Mutating an antibody Fv against the VHS1027 protein

The target is the VHS1027 protein: MKHDKAFYQNLPKVNGFKWAYFDNGLHSFTKKTDQGYLECKMTEKDIQDPSQFEFMLSQGFSRK

The starting Fv, numbered sequentially along each chain: VH: EVQLVESGGGLVQPGGSLRLSCAASGFTLSDYAMNWVRQAPGKGLEWVGQIKSKKAGSTTHYAESVKGRFTISRDDSKNSLYLQMNSLKTEDTAVYYCAREDYTDPEKFYWGQGTTVTVSS VL: DIVMTQTPLSLSVTPGQPASISCKSSQSLLHGEDWNYLNWVLQKPGQSPQRLIYEADDRVSGVPDRFSGSGSGTDFTLKISRVEAEDVGVYYCMQDLKLLTFGQGTKLEIK

Modelled complex:
């Protein structure tokens, strides 16, 4: 489930989000703002589907 | 095109006051945290303070060296940032820049051209 | 307050030779497992500062690949593999994890 850092580093950069950690079966992507961090949590299925990946980060959609 | 243009610099005596302006174009100023950064002659860059975005409550934060003397404000109707500088000291002599980060594009970091403040007898 | 310490404060480099600048922060700049809020900024003579590197090791578009950033946590390095005349100026590390803080700057000159 968790990938190596090279995998996450090579993902497309969308809407200022970047991979932060893997926890509880979900890949957590965060975006720094002056209010703190926005978070988008993804399943493996989400991260492996380029269209879903871009959609979730663009819209701020998160699992759970 | 994002642009930041500082103005209001000049010569002032110690103990005096100045108000600097930063006119923003190409974006809505109140959507971002805005910074003041200064550079004394022959010295490095020094962060002066920040005002948070409107959504983050427009709170202000200052370097210890200027706290209590400088006030950052924003006028949303003019899309302009201000630095009110009171009780000026010779150590405040510097070029003053306004600067903006971008939350969506991490490559973007915008600076103005700077405005010069000279505090001298 | 996060204190940023650069070394050296001055470099004089023969054209074509490498250069290396160290930056240390008083607190970890790491967010999550891989994201460091460390930037490298260049101020060329007579110009406003410009960002070269963000997130410790990502080049801004248009920055030549002879510039590379590395490091994590509290220790960071900027390397220039082959210095050119256009690289002269003052290099700053800057943290943006909590507000902004700059290192003292490193003046790069050609000898």
């Amino acid at each position: 489930m968790k990938h190596d850092k090279a995998f996450y580093q090579n993902l497309p950069k969308v809407n200022g989000f970047k991979w932060a950690y893997f926890d509880n079966g979900l890949h957590s992507f965060t975006k720094k703002t002056d209010q703190g961090y926005l978070e988008c949590k993804m399943t493996e299925k989400d991260i492996q589907d380029p269209s879903q990946f871009e959609f979730m980060l663009s819209q701020g959609f998160s699992r759970k | 095109e994002v642009q930041l243009v500082e103005s209001g610099g000049g010569l002032v005596q110690p103990g005096g006051s100045l108000r600097l302006s930063c006119a923003a174009s190409g974006f809505t100023l109140s959507d971002y945290a805005m910074n003041w950064v200064r550079q004394a002659p022959g010295k490095g860059l020094e962060w002066v303070g920040q005002i948070k975005s409107k959504k983050a409550g427009s709170t202000t934060h200052y370097a210890e060296s200027v706290k209590g003397r400088f006030t950052i404000s924003r006028d949303d109707s003019k899309n302009s940032l201000y630095l009110q500088m009171n009780s000026l000291k010779t150590e405040d002599t510097a070029v003053y820049y306004c600067a903006r980060e971008d939350y969506t594009d991490p490559e973007k970091f915008y600076w103005g051209q700077g405005t010069t403040v000279t505090v001298s007898s | 307050d996060i204190v940023m310490t650069q070394t050296p404060l001055s470099l004089s480099v023969t054209p074509g030779q490498p250069a290396s600048i160290s930056c240390k922060s008083s607190q970890s700049l790491l967010h999550g497992e891989d994201w460091n809020y460390l930037n490298w900024v260049l101020q060329k003579p007579g110009q406003s500062p410009q960002r070269l590197i963000y997130e410790a090791d990502d080049r801004v578009s248009g920055v030549p690949d002879r510039f590379s950033g590395s490091g994590s946590g509290t220790d960071f390095t900027l390397k220039i593999s082959r210095v050119e005349a256009e690289d002269v100026g003052v290099y700053y590390c800057m943290q943006d994890l909590k507000l902004l803080t700059f290192g003292q700057g490193t003046k790069l000159e050609i000898k």

All structures here are computed rather than measured, so every effect on binding is a prediction.

Step 1. VL glutamate 33 to leucine is compared with the starting design, the first reference, and the predicted advantage goes to the reference. The glutamate forms a salt bridge with target Lys2, rests against target Trp19 and Tyr21, and uses its backbone to hydrogen-bond with target Lys5 and Ala20. The variant cannot be placed reliably, so the cost of removing the carboxylate can only be inferred.

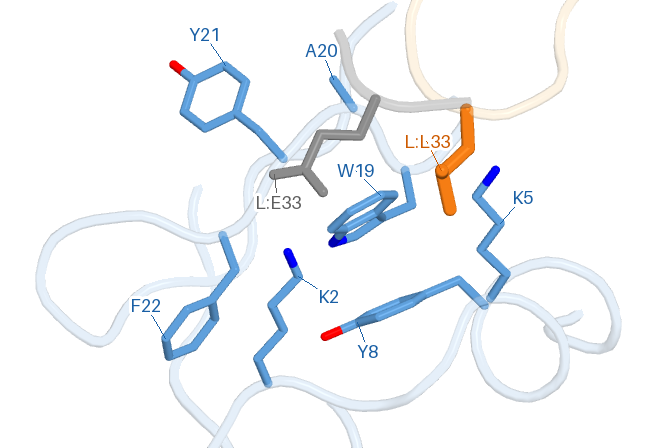
VL glutamate 33 to leucine, with the old side chain gray, the new one orange, and target residues including Lys2, Trp19 and Tyr21 blue. In every panel, a dashed line is a polar contact in that particular model; the discussion ignores those that don't recur across predictions.

Step 2. Two mutations are made, VH glutamate 101 to lysine and VL leucine 97 to asparagine, and predicted binding is about unchanged. Both original residues only graze the target. VH Lys101 finds no lasting partner, while VL Asn97 hydrogen-bonds to target Lys32 through both backbone and side chain. Other contacts come and go, and the added bonds bring no net benefit. The reference stays.

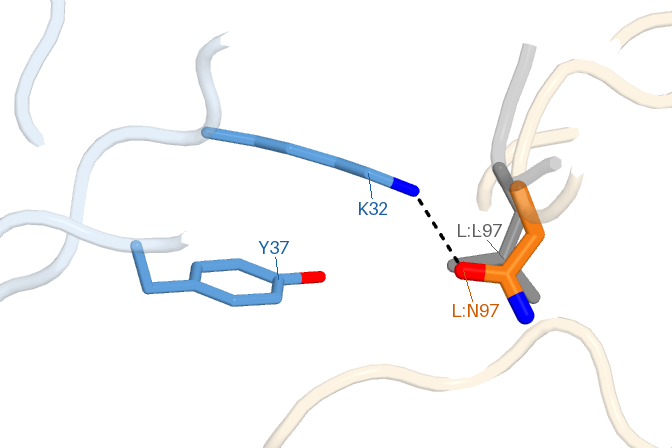
VL leucine 97 to asparagine, with target Lys32 and Tyr37.

Step 3. VH alanine 56 to glycine with VL tyrosine 37 to phenylalanine is predicted to be strongly favorable. Losing the methyl group at VH 56 removes most of its packing against target Asp34 and Gln35. The VL ring, now without its hydroxyl, stays on target Lys32 but leaves target Tyr37. Elsewhere, VH Tyr103 and VL Trp35 gain packing while hydrogen bonds to target Asp34 and Lys32 disappear. These contacts do not readily explain so large a gain, and neither mutation can be credited alone. Both enter the reference.

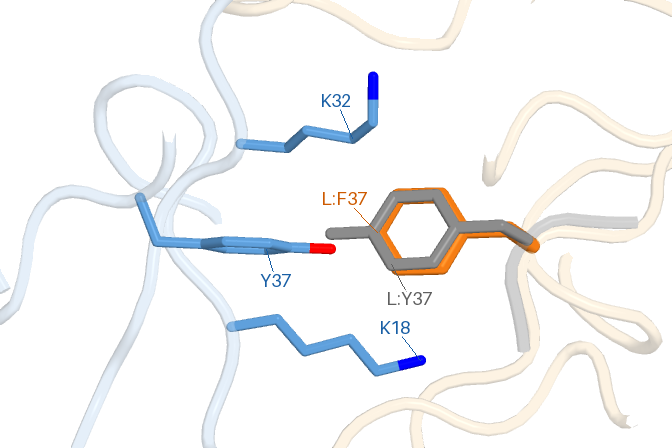
VL tyrosine 37 to phenylalanine, with target Lys18, Lys32 and Tyr37.

Step 4. The sequence containing VH tyrosine 103 to glutamate and VL leucine 97 to phenylalanine is predicted to bind more tightly. The tyrosine lies against target Lys32, Thr33 and Asp34. The glutamate keeps the threonine contact and hydrogen-bonds to the backbone of target Asp34, despite approaching that residue's negative charge. VL Phe97, like the leucine, is peripheral. The new bond may outweigh the repulsion, although the two mutations are not separated here. Both are carried forward.

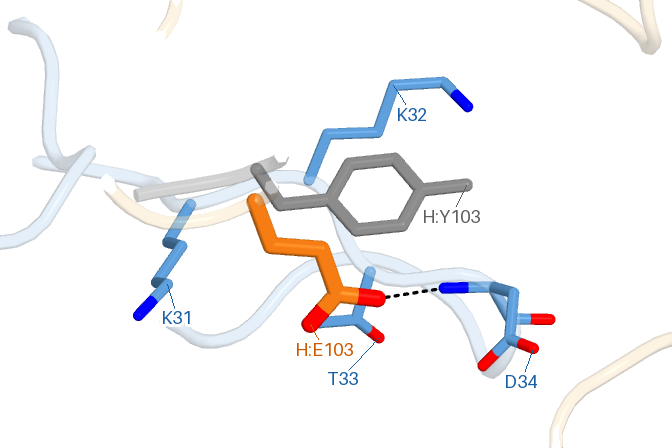
VH tyrosine 103 to glutamate, with target Lys32, Thr33 and Asp34.

Step 5. VL tryptophan 35 to arginine is set against the reference, and the computed advantage goes to the variant. Tryptophan leans on target Lys18 and Thr30. Arginine runs along the target strand at Lys18, Trp19 and Ala20, and hydrogen-bonds to both the backbone and side chain of target Thr30. A long stem ending in hydrogen-bond donors appears to suit this site, although surrounding contacts also shift. The variant becomes the reference.

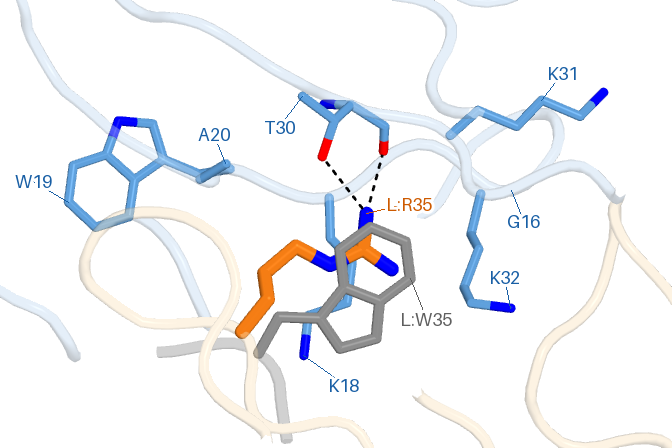
VL tryptophan 35 to arginine, with target Lys18, Trp19, Ala20 and Thr30.

Step 6. The binder receives VH lysine 55 to glycine and VH glutamate 103 to serine, and predicted binding declines steeply. VH 55 only brushes target Gln35 in either form. Serine at VH 103 gives up both the packing against target Thr33 and the bond to the target Asp34 backbone. Its short reach is a plausible cause, though glycine may also loosen its own loop. Neither is kept.

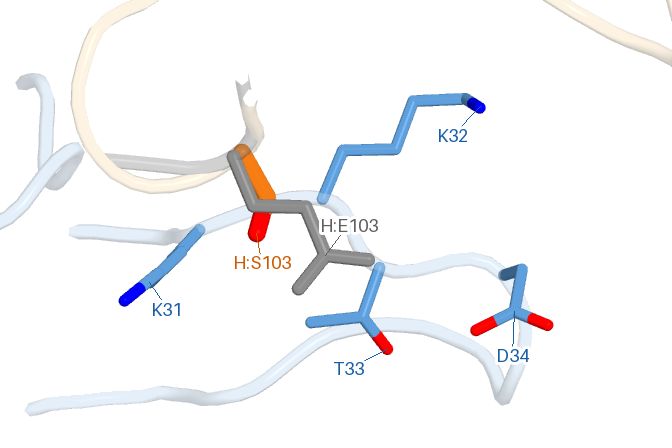
VH glutamate 103 to serine, with target Lys32, Thr33 and Asp34.

Step 7. VH glutamate 103 to aspartate is roughly neutral for modelled binding. The shorter acid still meets target Thr33, but loses both the hydrogen bond to target Asp34 and the close approach to its charge. Lost attraction and relieved repulsion may cancel. The reference retains glutamate.

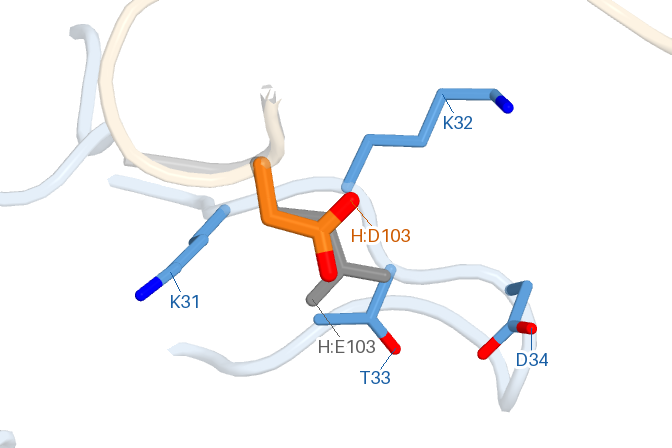
VH glutamate 103 to aspartate, with target Lys32, Thr33 and Asp34.

Step 8. With VL arginine 35 to tryptophan and VL tyrosine 54 to tryptophan, the Fv is expected to bind far more loosely. The first mutation removes the arginine that bonds to target Thr30, and the second enlarges a framework residue that skims target Lys13. No dependable arrangement of the complex emerges, so the new contacts are unknown. The pair is discarded.

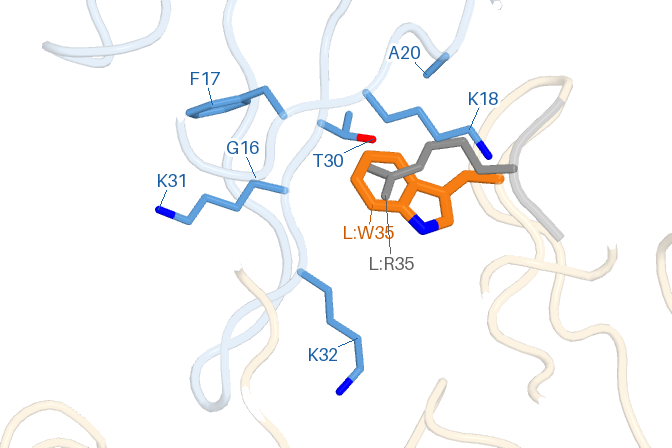
VL arginine 35 to tryptophan, with target Lys18, Ala20 and Thr30.

Step 9. VH alanine 33 to arginine, weighed against the reference, leaves the reference with a large predicted advantage. Alanine sits against target Asp34. Arginine keeps that contact and adds a salt bridge, but also brings positive charge close to target Lys32. Repulsion or added bulk probably costs more than the salt bridge returns, and alanine stays.

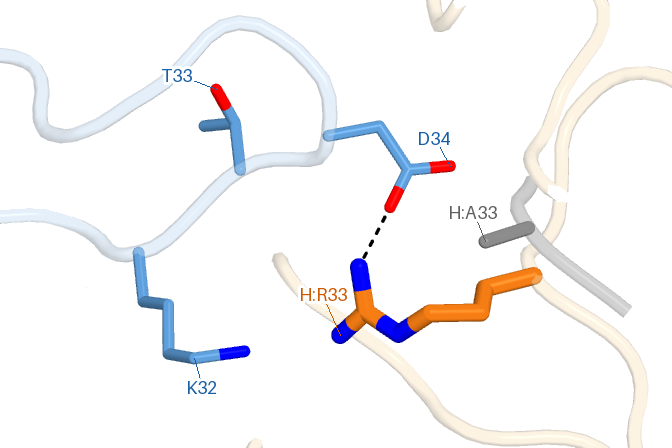
VH alanine 33 to arginine, with target Lys32, Thr33 and Asp34.

Step 10. The mutations are VL arginine 35 to tryptophan and VL phenylalanine 37 to tryptophan, and the result is a sharp fall in computed binding. VL Trp35 touches target Lys18 and Thr30 but lacks arginine's hydrogen bonds and its reach along the strand. VL Phe37, which in this reference lies against target Lys32 and Tyr37, gives way to an indole that keeps the lysine contact and hydrogen-bonds to the tyrosine. Step 5 suggests that losing arginine explains part of the fall. The reference stands.

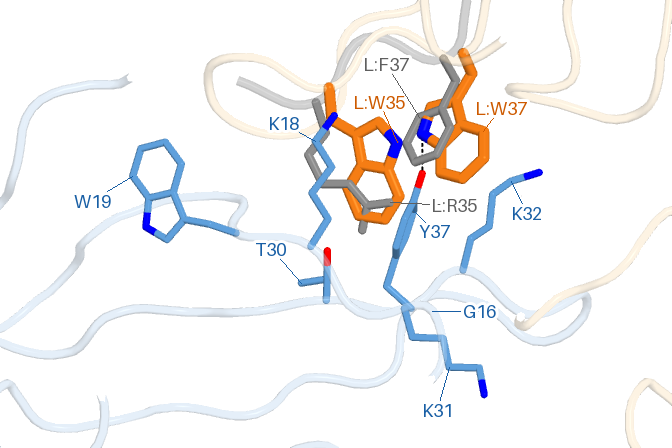
VL arginine 35 to tryptophan and VL phenylalanine 37 to tryptophan, with target Lys18, Thr30, Lys32 and Tyr37.

Step 11. VH alanine 33 to histidine is predicted to be strongly unfavorable. Histidine replaces alanine's packing against target Asp34 with a hydrogen bond, while the backbone of VH Ser53 loses its own bond to that aspartate. Together with step 9, this suggests that small size matters more here than an extra polar contact. Alanine is retained.

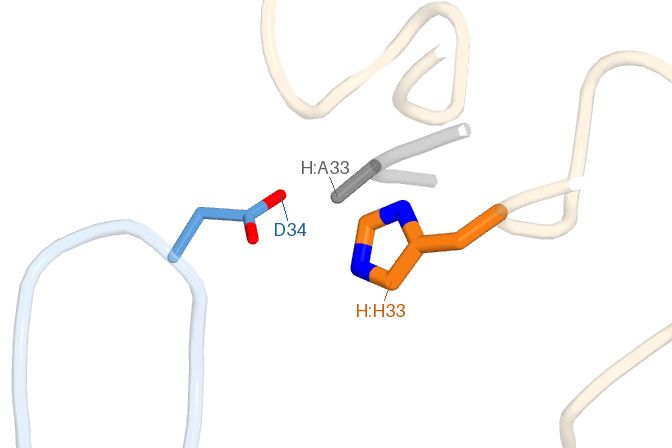
VH alanine 33 to histidine, with target Asp34.

Step 12. The sequence carrying VL arginine 35 to tyrosine and VL phenylalanine 37 to tyrosine is predicted to bind much more weakly. In the reference, these positions engage target Lys18 to Ala20, Thr30, Lys32 and Tyr37. The variant's placement is too uncertain to show which contacts survive. An aromatic ring may again be a poor substitute for arginine, but the restored hydroxyl at VL 37 could also contribute. Neither is adopted.

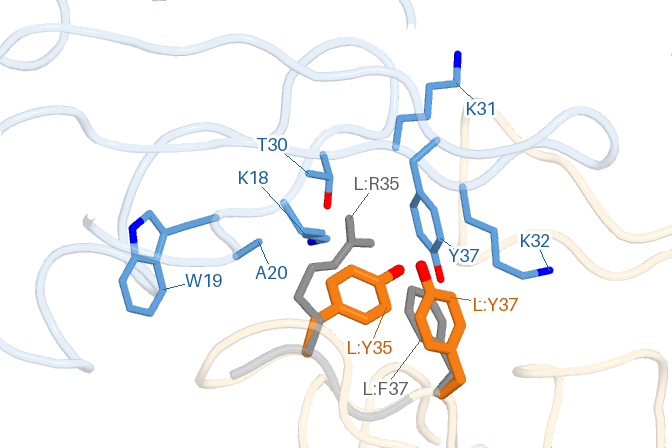
VL arginine 35 to tyrosine and VL phenylalanine 37 to tyrosine, with target Lys18, Thr30, Lys32 and Tyr37.

Step 13. VH lysine 55 to histidine with VL glutamate 33 to valine is compared with the reference, which keeps its place by a wide predicted margin. VH 55 remains at the fringe, near target Gln35. Valine preserves the packing against target Trp19 and Tyr21 and the backbone pairing with target Ala20. It loses the salt bridge to target Lys2 and the bond to the target Phe22 backbone. Although the histidine may share the blame, this agrees with step 1 in suggesting that hydrophobic packing cannot replace the carboxylate.

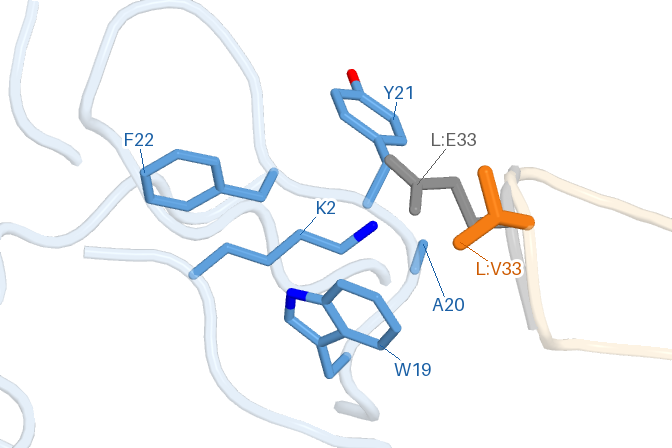
VL glutamate 33 to valine, with target Lys2, Trp19, Ala20, Tyr21 and Phe22.

Step 14. VH threonine 104 to aspartate and VL phenylalanine 37 to histidine are introduced, and modelled binding drops greatly. Aspartate keeps the backbone pairing with target Gly16 but exchanges packing against target Asn15 for a salt bridge to target Lys31. Histidine stays against target Lys32 and hydrogen-bonds to target Tyr37 instead of resting on it. Both mutations trade packing for a polar contact, and neither is carried forward.

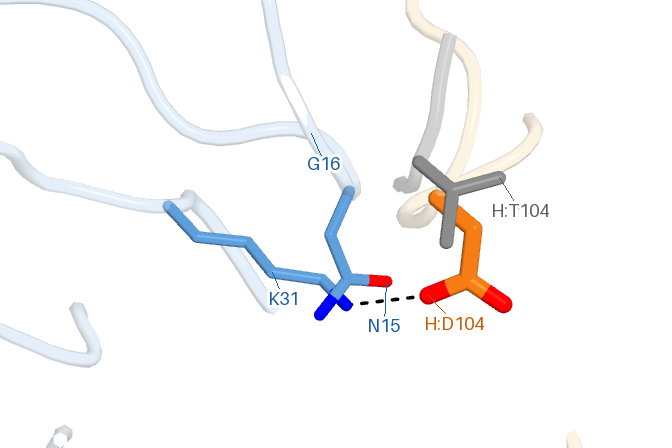
VH threonine 104 to aspartate, with target Asn15, Gly16 and Lys31.

Step 15. VH serine 53 to histidine with VL glycine 32 to methionine is highly unfavorable for predicted binding. The serine holds target Asp34 through backbone and side-chain hydrogen bonds, and the glycine lightly contacts target Ala20 and Tyr21. Larger residues could crowd either site, but the variant yields no trustworthy structure in which to check this. The reference is unchanged.

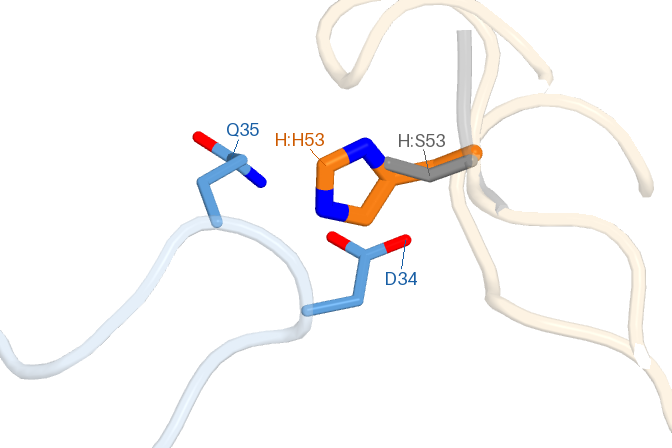
VH serine 53 to histidine, with the variant laid onto the reference's pose beside target Asp34 and Gln35.

Step 16. The sequence containing VH threonine 104 to aspartate alone is expected to bind far less tightly. Again the bond to target Gly16 persists, the contact with target Asn15 goes, and a salt bridge to target Lys31 appears. This mutation is thus enough for a large loss, leaving the role of the histidine in step 14 unresolved. The ion pair may not repay the lost packing and the cost of stripping water from a carboxylate. Threonine stays.

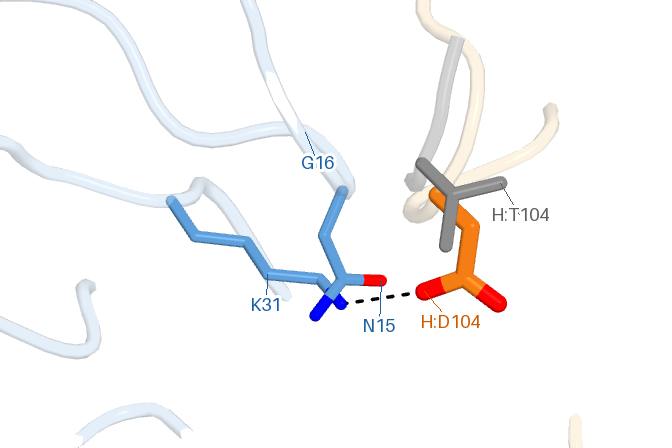
VH threonine 104 to aspartate, beside target Asn15, Gly16 and Lys31.

Step 17. VH threonine 104 to aspartate with VL phenylalanine 97 to glutamate is set against the reference, and the predicted advantage lies with the reference. The aspartate makes the same exchange as before. Where phenylalanine makes only glancing contact, VL Glu97 hydrogen-bonds to target Tyr37 and, through its backbone, to target Lys32. The loss is milder than in step 16, suggesting partial compensation, but neither mutation is kept.

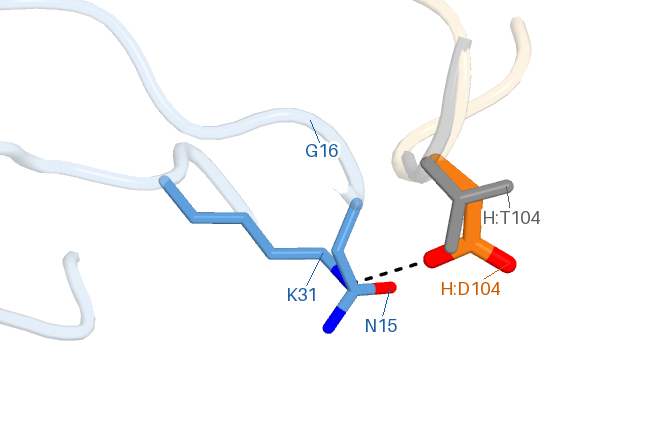
VH threonine 104 to aspartate, near target Asn15, Gly16 and Lys31.

The best design is the reference established in step 5. It carries VH alanine 56 to glycine, VH tyrosine 103 to glutamate, VL tryptophan 35 to arginine, VL tyrosine 37 to phenylalanine and VL leucine 97 to phenylalanine. Its interface is modelled with confidence, and it is predicted to bind far better than the starting Fv.

Its sequence: VH: EVQLVESGGGLVQPGGSLRLSCAASGFTLSDYAMNWVRQAPGKGLEWVGQIKSKKGGSTTHYAESVKGRFTISRDDSKNSLYLQMNSLKTEDTAVYYCAREDETDPEKFYWGQGTTVTVSS VL: DIVMTQTPLSLSVTPGQPASISCKSSQSLLHGEDRNFLNWVLQKPGQSPQRLIYEADDRVSGVPDRFSGSGSGTDFTLKISRVEAEDVGVYYCMQDFKLLTFGQGTKLEIK

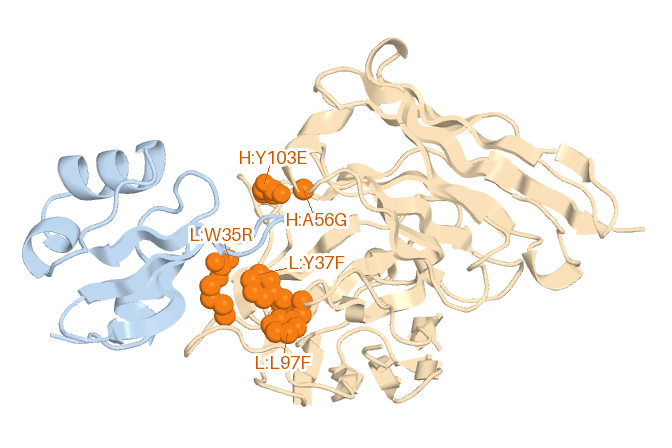
The whole final complex, with the target pale blue, the binder pale orange, and side chains that differ from the start as orange spheres.

Against this target, the predictions favor a VL that meets the strands with hydrogen bonds and the lysines with acids. The clearest preferences are glutamate at VL 33, reaching target Lys2 and the Phe22 backbone, and arginine at VL 35, lying along target Lys18 to Ala20 and bonding to Thr30. VL Asp34, Glu55, Asp57 and Asp58 supply salt bridges to target Lys5 or Lys18, and VL His31 and Asp96 add hydrogen bonds, though none of these is tested by mutation. Phenylalanine at VL 37, against target Lys32 and Tyr37, is favored only on the evidence of paired mutations, as are VL Phe97 and VH Gly56.

In VH, the predictions favor small residues around target Asp34: alanine at 33 and, less certainly, serine at 53. Either acid serves at VH 103 beside target Thr33, and threonine is preferred to aspartate at VH 104 beside target Asn15. The predictions argue against bulk at VH 33, aliphatic residues at VL 33 and aromatic rings at VL 35. They also caution against valuing a new salt bridge for its own sake, since those formed at VH 33 and VH 104 both accompany much weaker computed binding.